# Changing a minibinder against a nucleotidyltransferase domain-containing protein

Target sequence: MKTRNANLSSRTPDSCVVELREMLQEVLGDDFVRLYHYGSRVEGGADPESDYDVLCVTRRPLSRRQKDEIMDRRMDIELSHAVLFDLHFRHGGQTNSASLLYSPFMDHVISEGIVV

Starting binder, 94 residues: MLIAAYIVEEEDGVLRIYFKTAEEPKRSGYILADEEGRVVPDPDFPEDLKEAGREIARDIARAVFRGERPLRRALLRVDGENPRLLKPSDRPDV

Predicted starting complex, target first:
């Protein structure tokens, strides 16, 4: 049975998530804030078939053009590595910063994930 | 050959599915699929992939409209006979 915790090598981002972050930085420019990698692959013991859980924080909501470009380019990365990303986006809108701070999901991602 | 298939739009009982290939030069195309099992590749969809694409699109539409399992994104192997599903994916809910 695989362990799920405390493997320090699992905190180094896999190359596929590094490529994803680089693409997101390029597409989003100044709107890119941070990419978190979380879930079972970070804790170790993941099934090799598991998706890569990733969450991208942005300054503003994505435009339609950005959504389309990210969809197309993330598919290239997924095909190159034979993996799938479970990619979420959250933005830090000024009027909604409290909802971001009080999200149990975001608390989990921040506390258990790694910054890519 | 490895390919990816993603539902990119769902409206009025019709799915628009985007396909992309791993091999260079990369090829892509769309297939529409409906609740009745009708599948329609775009006119410029890669000809050698139309048969596999129809089968994949039909399977995706069946999964979505019958609610059997969430199959909204997939990686598949196509080797000339039929597509073989490598990685199904649940759509994250947010």
């Amino acid at each position: 049975m695989k362990t799920r915790n405390a493997n320090l090598s699992s905190r180094t981002p896999d190359s596929c998530v590094v490529e994803l972050r680089e693409m997101l930085q390029e597409v989003l420019g100044d709107d890119f804030v941070r990419l978190y990698h979380y879930g079972s692959r970070v804790e170790g013991g993941a099934d090799p078939e598991s998706d890569y859980d990733v969450l991208c924080v942005t300054r503003r909501p994505l435009s339609r053009r950005q959504k389309d470009e990210i969809m197309d380019r993330r598919m290239d990365i997924e095909l190159s590595h034979a993996v799938l990303f479970d990619l979420h986006f959250r933005h830090g809108g000024q009027t909604n910063s409290a909802s971001l701070l009080y999200s149990p999901f975001m608390d989990h991602v921040i506390s258990e994930g790694i910054v890519v | 050959m490895l390919i990816a298939a993603y539902i990119v739009e769902e409206e009025d009982g019709v799915l628009r599915i985007y396909f992309k290939t791993a091999e260079e030069p990369k090829r892509s195309g769309y297939i529409l699929a409906d609740e009745e099992g009708r599948v329609v590749p775009d006119p410029d969809f890669p000809e050698d992939l139309k048969e596999a694409g129809r089968e994949i699109a039909r399977d995706i539409a069946r999964a979505v409209f019958r609610g059997e399992r969430p199959l909204r994104r997939a990686l598949l192997r196509v080797d000339g006979e039929n597509p073989r599903l490598l990685k199904p994916s649940d759509r994250p809910d947010v």

The site on this nucleotidyltransferase domain-containing protein combines a helix and a neighbouring strand. The target helix presents hydrophobic Met71, Met75 and Leu79 among charged Asp72, Arg74, Asp76 and Glu78. The starting binder met it mainly with its first two strands, while its fifth and sixth reached target residues 82 to 85 and the acidic Glu49 and Asp51.

All structures and all effects on binding were computed, not measured. Each candidate was made from the current lead, the best design so far, and compared with it.

## 1. Y6Q

With Y6Q, the binder was predicted to bind more strongly. Tyr6, on its first strand, had packed against target Met71 and Met75 and hydrogen-bonded to Glu78. Gln6 kept the Met71 contact and bonded to target Arg74 instead, while binder Tyr18 gained contact with Met71. A slim, flexible amide may suit this partly charged patch better than a ring. This candidate became the current lead.

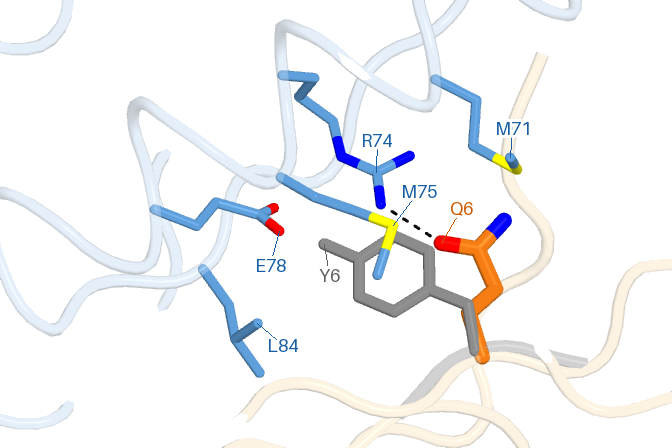
Y6Q beside target Met71, Arg74, Met75 and Glu78, with the old side chain gray, the new one orange and target residues blue. Throughout, dashed lines are the polar contacts of just the one model drawn; the text goes by what most predictions agree on, which may be fewer bonds.

## 2. E23D/S28K/P92S

The E23D/S28K/P92S variant's affinity was estimated to be higher than the current lead's. Binder positions 23 and 28 made no steady target contact before or after. In the binder's tail, Pro92 had only grazed target Asp86, whereas Ser92 hydrogen-bonded to the backbone of target Leu87. Binder Asp93 and Val94 also gained contacts with target His88 and Met71, respectively. Removing the rigid proline may have let the tail settle, although no change was tested alone. All three were carried forward.

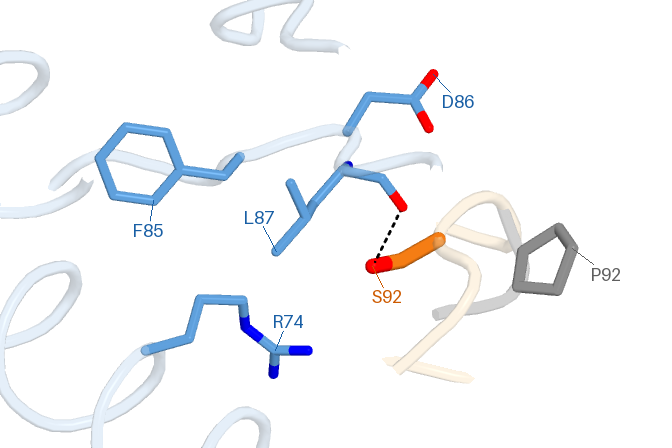
P92S near target Phe85, Asp86 and Leu87.

## 3. Q6W

For Q6W, the computed consequence was that binding worsened. Trp6 packed against target Met71, Arg74 and Met75, but it gave up glutamine's hydrogen bond to Arg74, and binder Val94 lost contact with Met71. The broader packing apparently did not repay those losses, so Gln6 stayed.

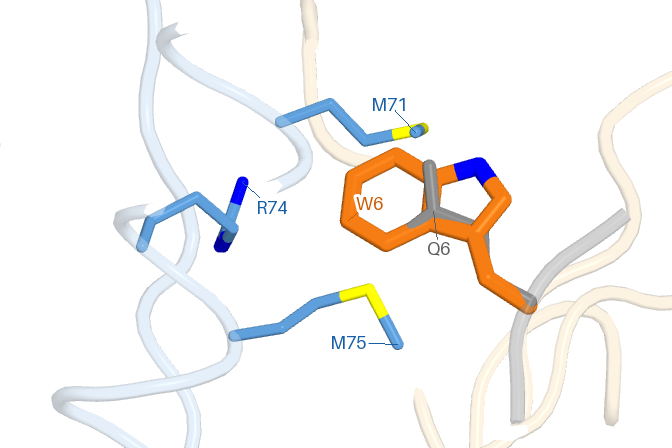
Q6W beside target Met71, Arg74 and Met75.

## 4. L2R/L32T/P88A

Changed by L2R/L32T/P88A, the binder was expected to hold the target more tightly. Leu2, on its first strand, had packed on target Leu79 and Ala82. Arg2 kept the Ala82 contact and hydrogen-bonded to the target backbone at Leu79 and Ser80, where the helix ends and carbonyl oxygens tend to be free. Binder position 32 stayed clear of the target, and position 88 remained marginal. The gain could not be assigned to one change, and all three entered the current lead.

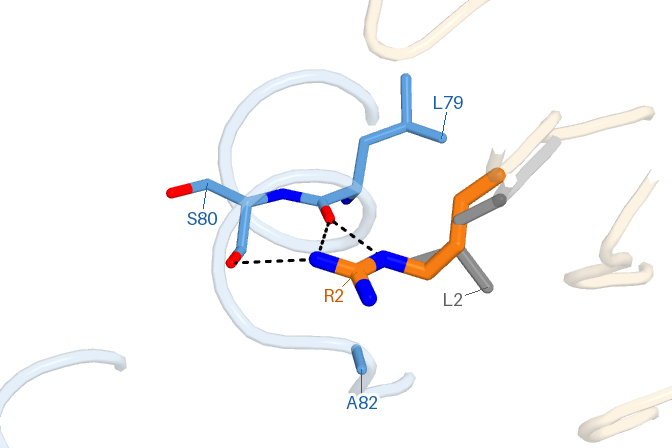
L2R beside target Leu79, Ser80 and Ala82.

## 5. R2W/A4Y/K26N

The modelled affinity of R2W/A4Y/K26N fell far below the current lead's. Trp2 lost arginine's backbone bonds, and Asn26, in a binder loop, lost lysine's packing on target Asp76 and Leu79. Ala4 had simply rested on Leu79, whereas Tyr4 packed widely and hydrogen-bonded to target Arg74 and Glu78. Despite those contacts, the added bulk on the binder's first strand may have disturbed the fit. The candidate was dropped.

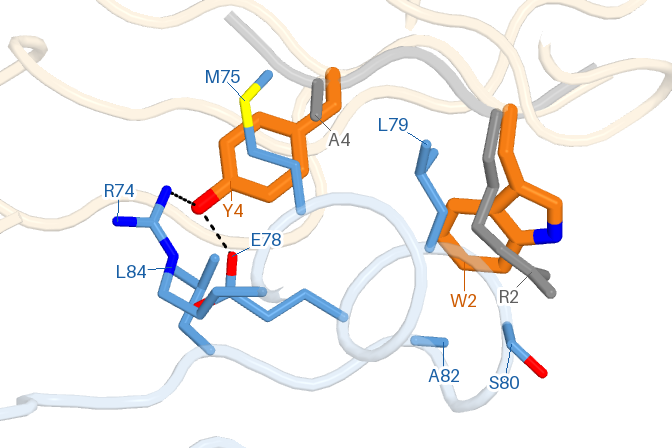
A4Y and R2W among target Arg74, Met75, Glu78, Leu79 and Ala82.

## 6. R73N/S89Y/D93Y

In the case of R73N/S89Y/D93Y, predicted binding declined. Arg73, on the binder's fifth strand, had formed salt bridges with target Glu78 and Asp86 and bonded to the Phe85 backbone. The shorter, neutral Asn73 did none of this. Tyr89 replaced serine's hydrogen bond to target Asp86 with packing, and Tyr93 gave up aspartate's bonds to target Leu87, His88 and Phe89 to lie against Arg74 and Leu87. Dismantling this polar network probably caused the decline, and none of the changes was kept.

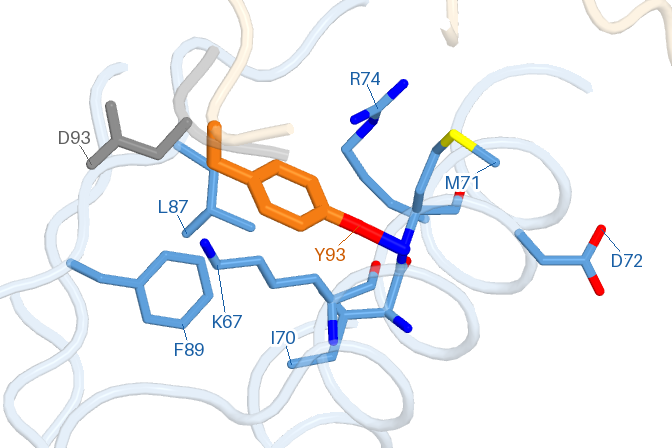
D93Y near target Arg74, Leu87 and Phe89.

## 7. R2Q/K26L/K87I

Given R2Q/K26L/K87I, the binder was predicted to bind far less strongly. Gln2 made only glancing contact, and Leu26 made no steady contact. On the binder's sixth strand, Lys87 had packed on target Val83 and Leu84 while forming a salt bridge and a backbone hydrogen bond with Glu49. Ile87 preserved only the packing, making the lost charged tip a plausible contributor. The current lead stood.

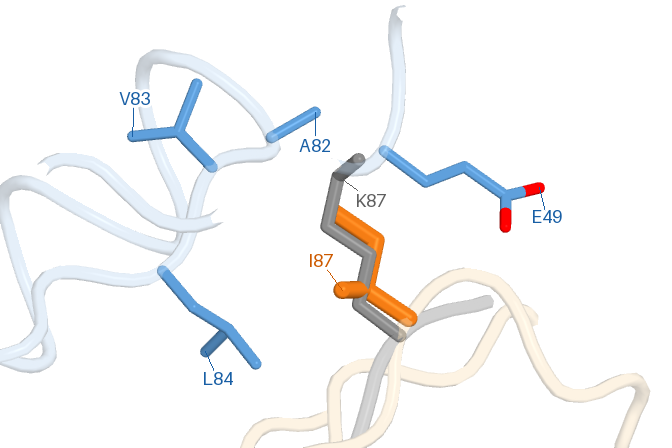
K87I beside target Glu49, Val83 and Leu84.

## 8. R2K/K26Y/A88V

The R2K/K26Y/A88V variant's estimated affinity was lower than the current lead's. Lys2 bonded to the backbone of target Leu79 but no longer to Ser80. Tyr26 made no steady contact, and Val88 remained marginal. Binder Lys20 also lost its packing on target Asp76 and Leu79, so the cost may have been spread along the helix. The changes were discarded.

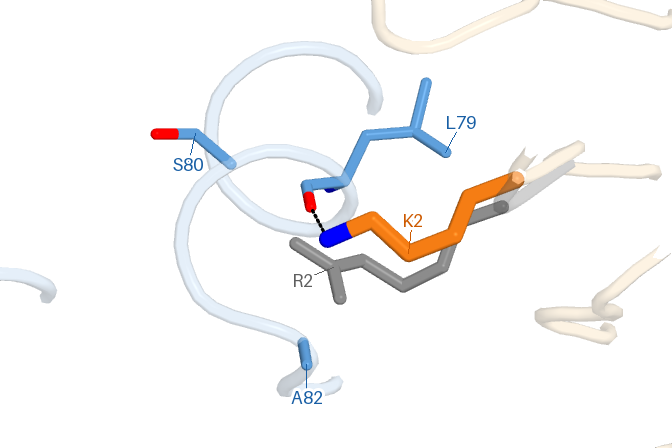
R2K beside target Leu79, Ser80 and Ala82.

## 9. R2N/Y18H/L75M

With R2N/Y18H/L75M, binding weakened in the model. Asn2 lost arginine's backbone bonds. On the binder's second strand, His18 kept tyrosine's packing on target Met71 and Met75 but lost its hydrogen bond to Asp72. On the fifth, methionine at 75 retained leucine's contacts with target Leu79 and Ala82 and added Glu78. The missing hydrogen bonds offered a possible explanation, and the candidate was set aside.

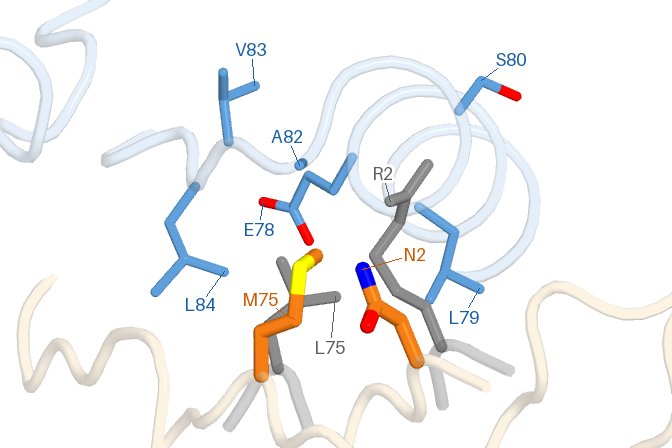
L75M and R2N near target Glu78, Leu79, Ser80 and Ala82.

## 10. K20V/T21I/K87N

Carrying K20V/T21I/K87N, the binder was expected to bind much more weakly. Lys20, on its second strand, had formed salt bridges with target Asp72 and Asp76, whereas Val20 only packed on Met75 and Leu79. Asn87 kept the bond to the target's Glu49 backbone but lost the salt bridge. Binder position 21 only brushed Leu79 either way. Losing both positive charges probably outweighed a new salt bridge from binder Lys28 to Asp72. Nothing was carried forward.

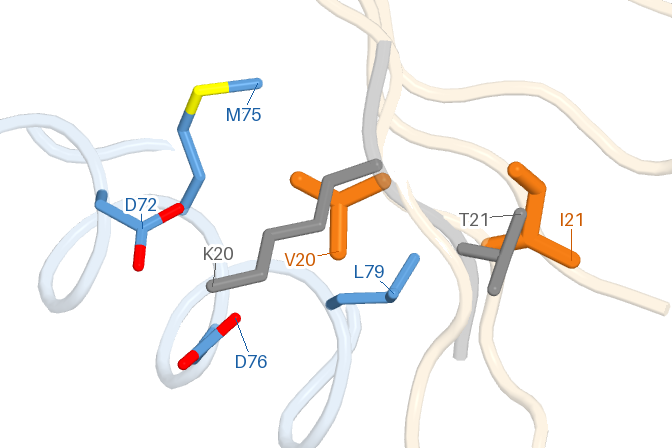
K20V and T21I near target Asp72, Met75, Asp76 and Leu79.

## 11. R2L

The R2L variant's affinity was estimated to be close to the current lead's. Leu2 exchanged arginine's backbone bonds for packing on target Leu79 and still touched Ala82. Either kind of contact seemed to serve, which cautioned against crediting Arg2 alone for the gain in candidate 4. Arg2 was retained.

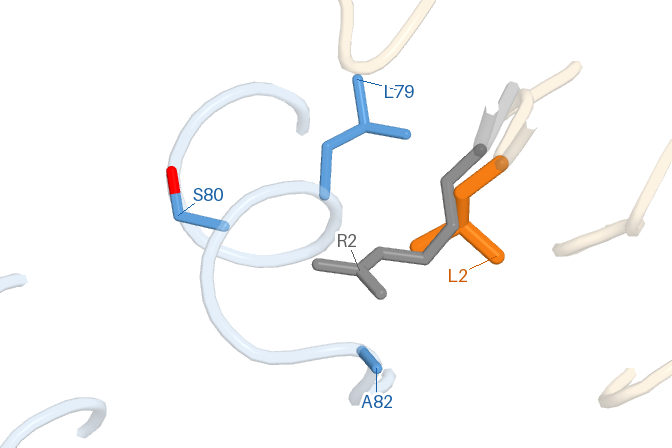
R2L beside target Leu79, Ser80 and Ala82.

## 12. K20A

For K20A alone, computed binding worsened. Ala20 scarcely reached the target and lost the salt bridges to its Asp72 and Asp76. Binder Lys26 took up both acids, yet this did not restore the predicted affinity. Lysine at 20 probably matters because it combines a well-placed charge with a long stem that packs on target Leu79. It was kept.

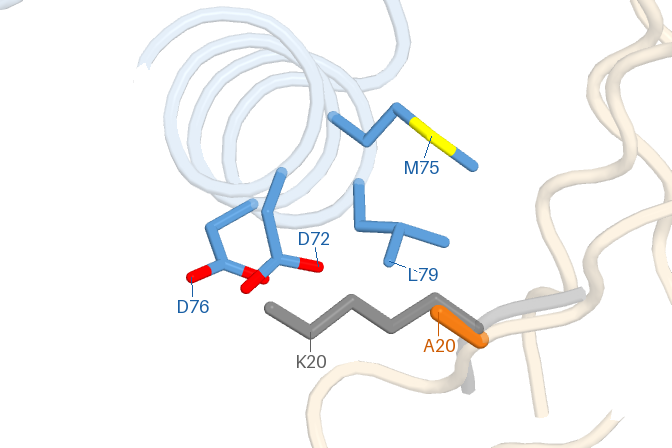
K20A beside target Asp72, Asp76 and Leu79.

## 13. R2L/Q6F/S92P

Changed by R2L/Q6F/S92P, the binder was predicted to bind less strongly. Phe6 packed broadly but lost the hydrogen bond to target Arg74, and Pro92 lost the bond to the target's Leu87 backbone. Leu2 again packed on target Leu79 and Ala82. Since R2L alone had made little difference, suspicion fell on the other two changes. The candidate was dropped.

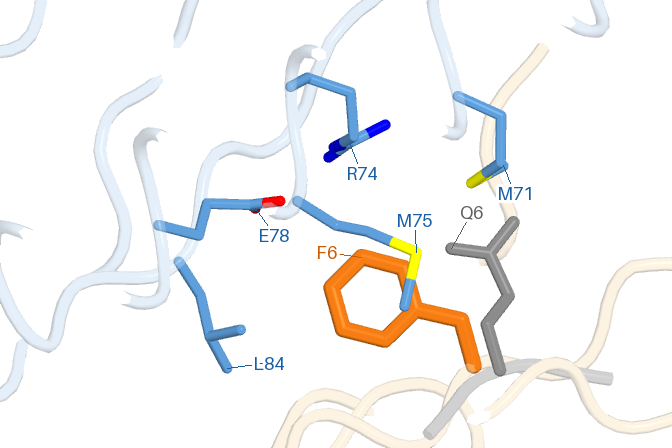
Q6F among target Met71, Arg74, Met75, Glu78 and Leu84.

## 14. R2L/K20F/V94W

The predicted affinity of R2L/K20F/V94W lay far below the current lead's. Phe20 lay along the target helix but could not pair with Asp72 or Asp76, and Leu2 only grazed Leu79. The binder's terminal Val94 had packed against target Lys67, Ile70, Met71 and Phe89. Trp94 added packing on target Arg74 and Leu87 but lost the Lys67 contact and a backbone hydrogen bond to Arg74. The lost lysine was a likely cause, perhaps compounded by the bulkier tail. The current lead remained.

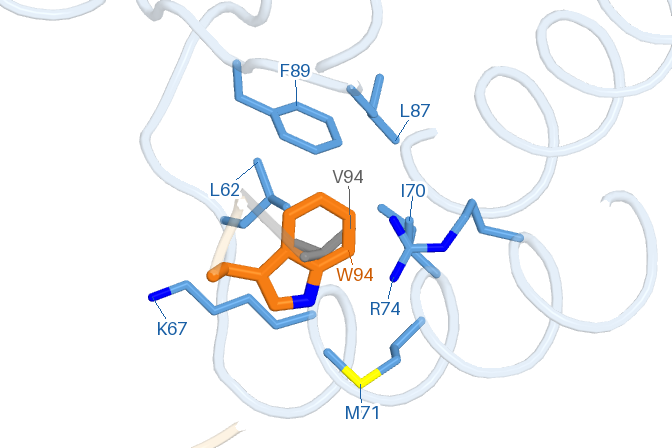
V94W among target Ile70, Met71, Arg74, Leu87 and Phe89.

## 15. I3V

With I3V, modelled binding held about steady. On the binder's first strand, both isoleucine and valine only skimmed target Leu79, so removing a methyl group altered little at the interface. Ile3 stayed.

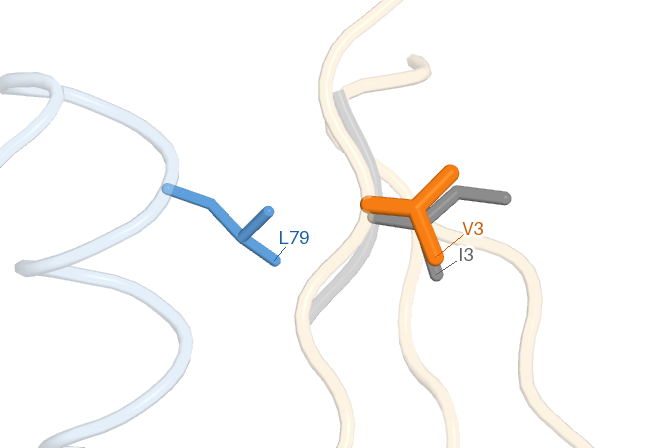
I3V near target Leu79.

## 16. A4G/R73F/L75M

Given A4G/R73F/L75M, the binder was expected to bind more weakly. Gly4 lost alanine's packing on target Leu79, while methionine at binder position 75 again added contact with target Glu78. Phe73 packed on target Arg74 and removed the like-charge pairing with it, but forfeited the salt bridges to Glu78 and Asp86. As in candidate 6, arginine's attractions may have been worth more than its repulsion cost. The changes were discarded.

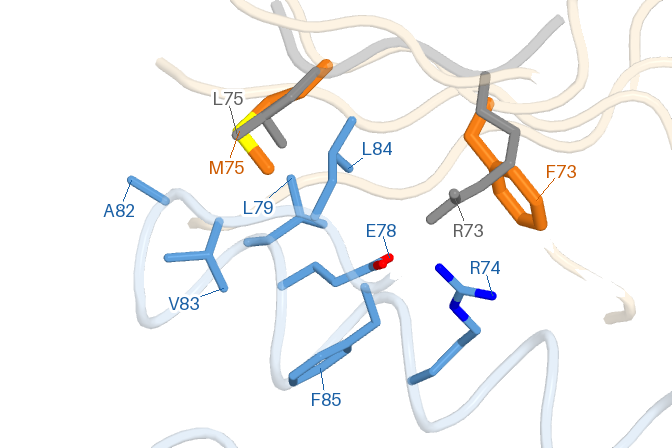
L75M and R73F near target Arg74, Glu78, Leu79 and Ala82.

## 17. I3S/L75A/A88V

The I3S/L75A/A88V variant's affinity was estimated to be far lower than the current lead's. Ala75 lost leucine's packing on target Leu79 and Ala82, Ser3 remained peripheral, and Val88 had no steady contact. Binder Lys87 also lost its salt bridge to target Glu49. Stripping this hydrophobic patch may have loosened its neighbours, though Ser3 could also have unsettled the binder's fold. The candidate was not kept.

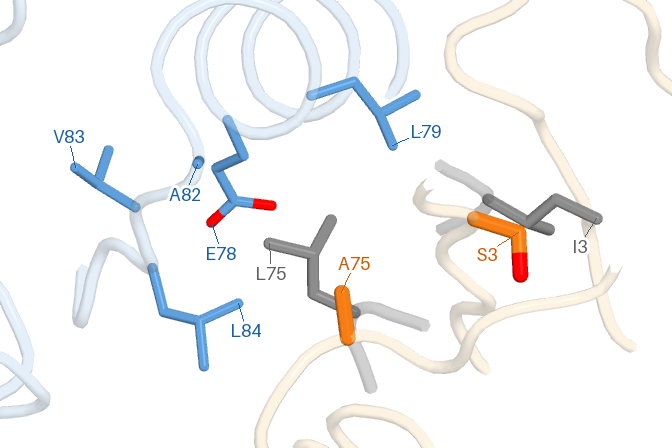
L75A and I3S near target Leu79, Ala82 and Leu84.

## 18. K26A

For K26A, predicted binding was essentially preserved. Ala26 gave up lysine's packing on target Asp76 and Leu79. That loop contact therefore seemed dispensable, and its loss alone was unlikely to explain candidates 5, 7 and 8. The current lead kept Lys26.

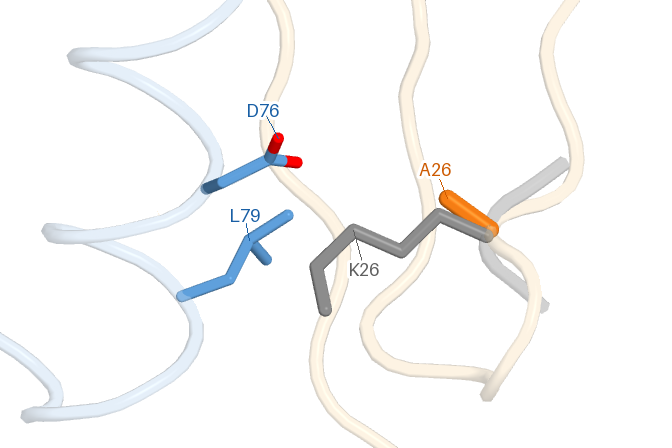
K26A near target Asp76 and Leu79.

## 19. T21H/K26F/K87I

Carrying T21H/K26F/K87I, the binder was predicted to bind far less strongly. His21 remained marginal and Phe26 made no steady contact. Ile87 lost lysine's bonds to target Glu49 and its packing on Val83, keeping only Leu84. Binder Arg2 and Lys20 shed contacts too. Every replacement of Lys87 had accompanied a large predicted loss, suggesting that it mattered, though it was never changed alone. The candidate was dropped.

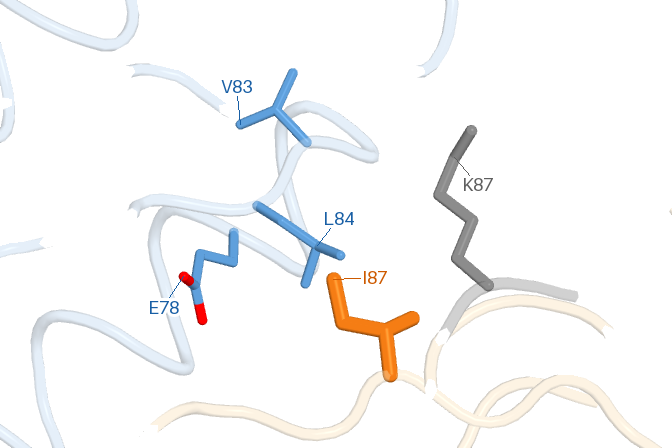
K87I near target Glu78, Val83 and Leu84, with the old binder laid onto the new pose.

## The final design

The best design overall was candidate 4: MRIAAQIVEEEDGVLRIYFKTADEPKRKGYITADEEGRVVPDPDFPEDLKEAGREIARDIARAVFRGERPLRRALLRVDGENPRLLKASDRSDV

It carried L2R/Y6Q/E23D/S28K/L32T/P88A/P92S. Its interface was modelled with confidence, and its predicted binding was far better than that of the starting binder.

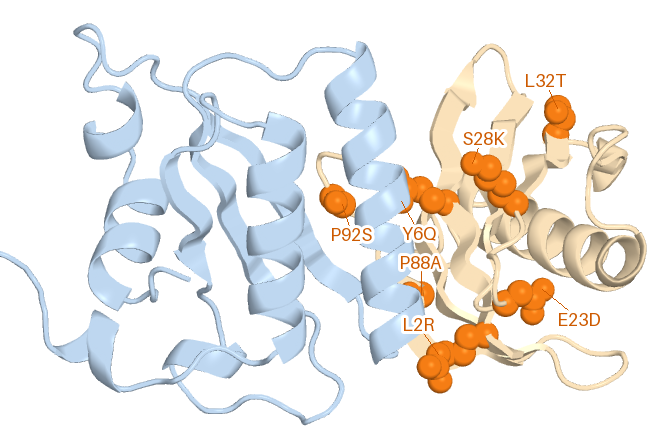
The final complex, with the target pale blue, the binder pale orange and side chains that differ from the start shown as orange spheres.

## What this target wants from a binder

The predictions favored long, positively charged side chains facing the target's acids: binder Lys20 at Asp72 and Asp76, Arg73 at Glu78 and Asp86, and Lys87 at Glu49. Only Lys20 was tested alone. Between these, they favored modest hydrophobic packing on target Leu79 and Ala82 from binder Ala4 and Leu75, with binder Tyr18 covering the target's methionines and bonding to Asp72.

Binder position 6 did best with glutamine, which bonded to target Arg74, and worse with aromatic rings. The favored binder tail had Ser92 and Asp93 hydrogen-bonding along the target strand and Val94 packed by target Ile70 and Met71. Binder position 2 accepted arginine or leucine, 3 accepted valine, and 26 accepted alanine.

The predictions argued against proline at binder position 92, against shrinking binder Leu75, and above all against trading salt bridges or hydrogen bonds for bulk. Larger rings often touched more of the target, yet no candidate that introduced one was predicted to bind better.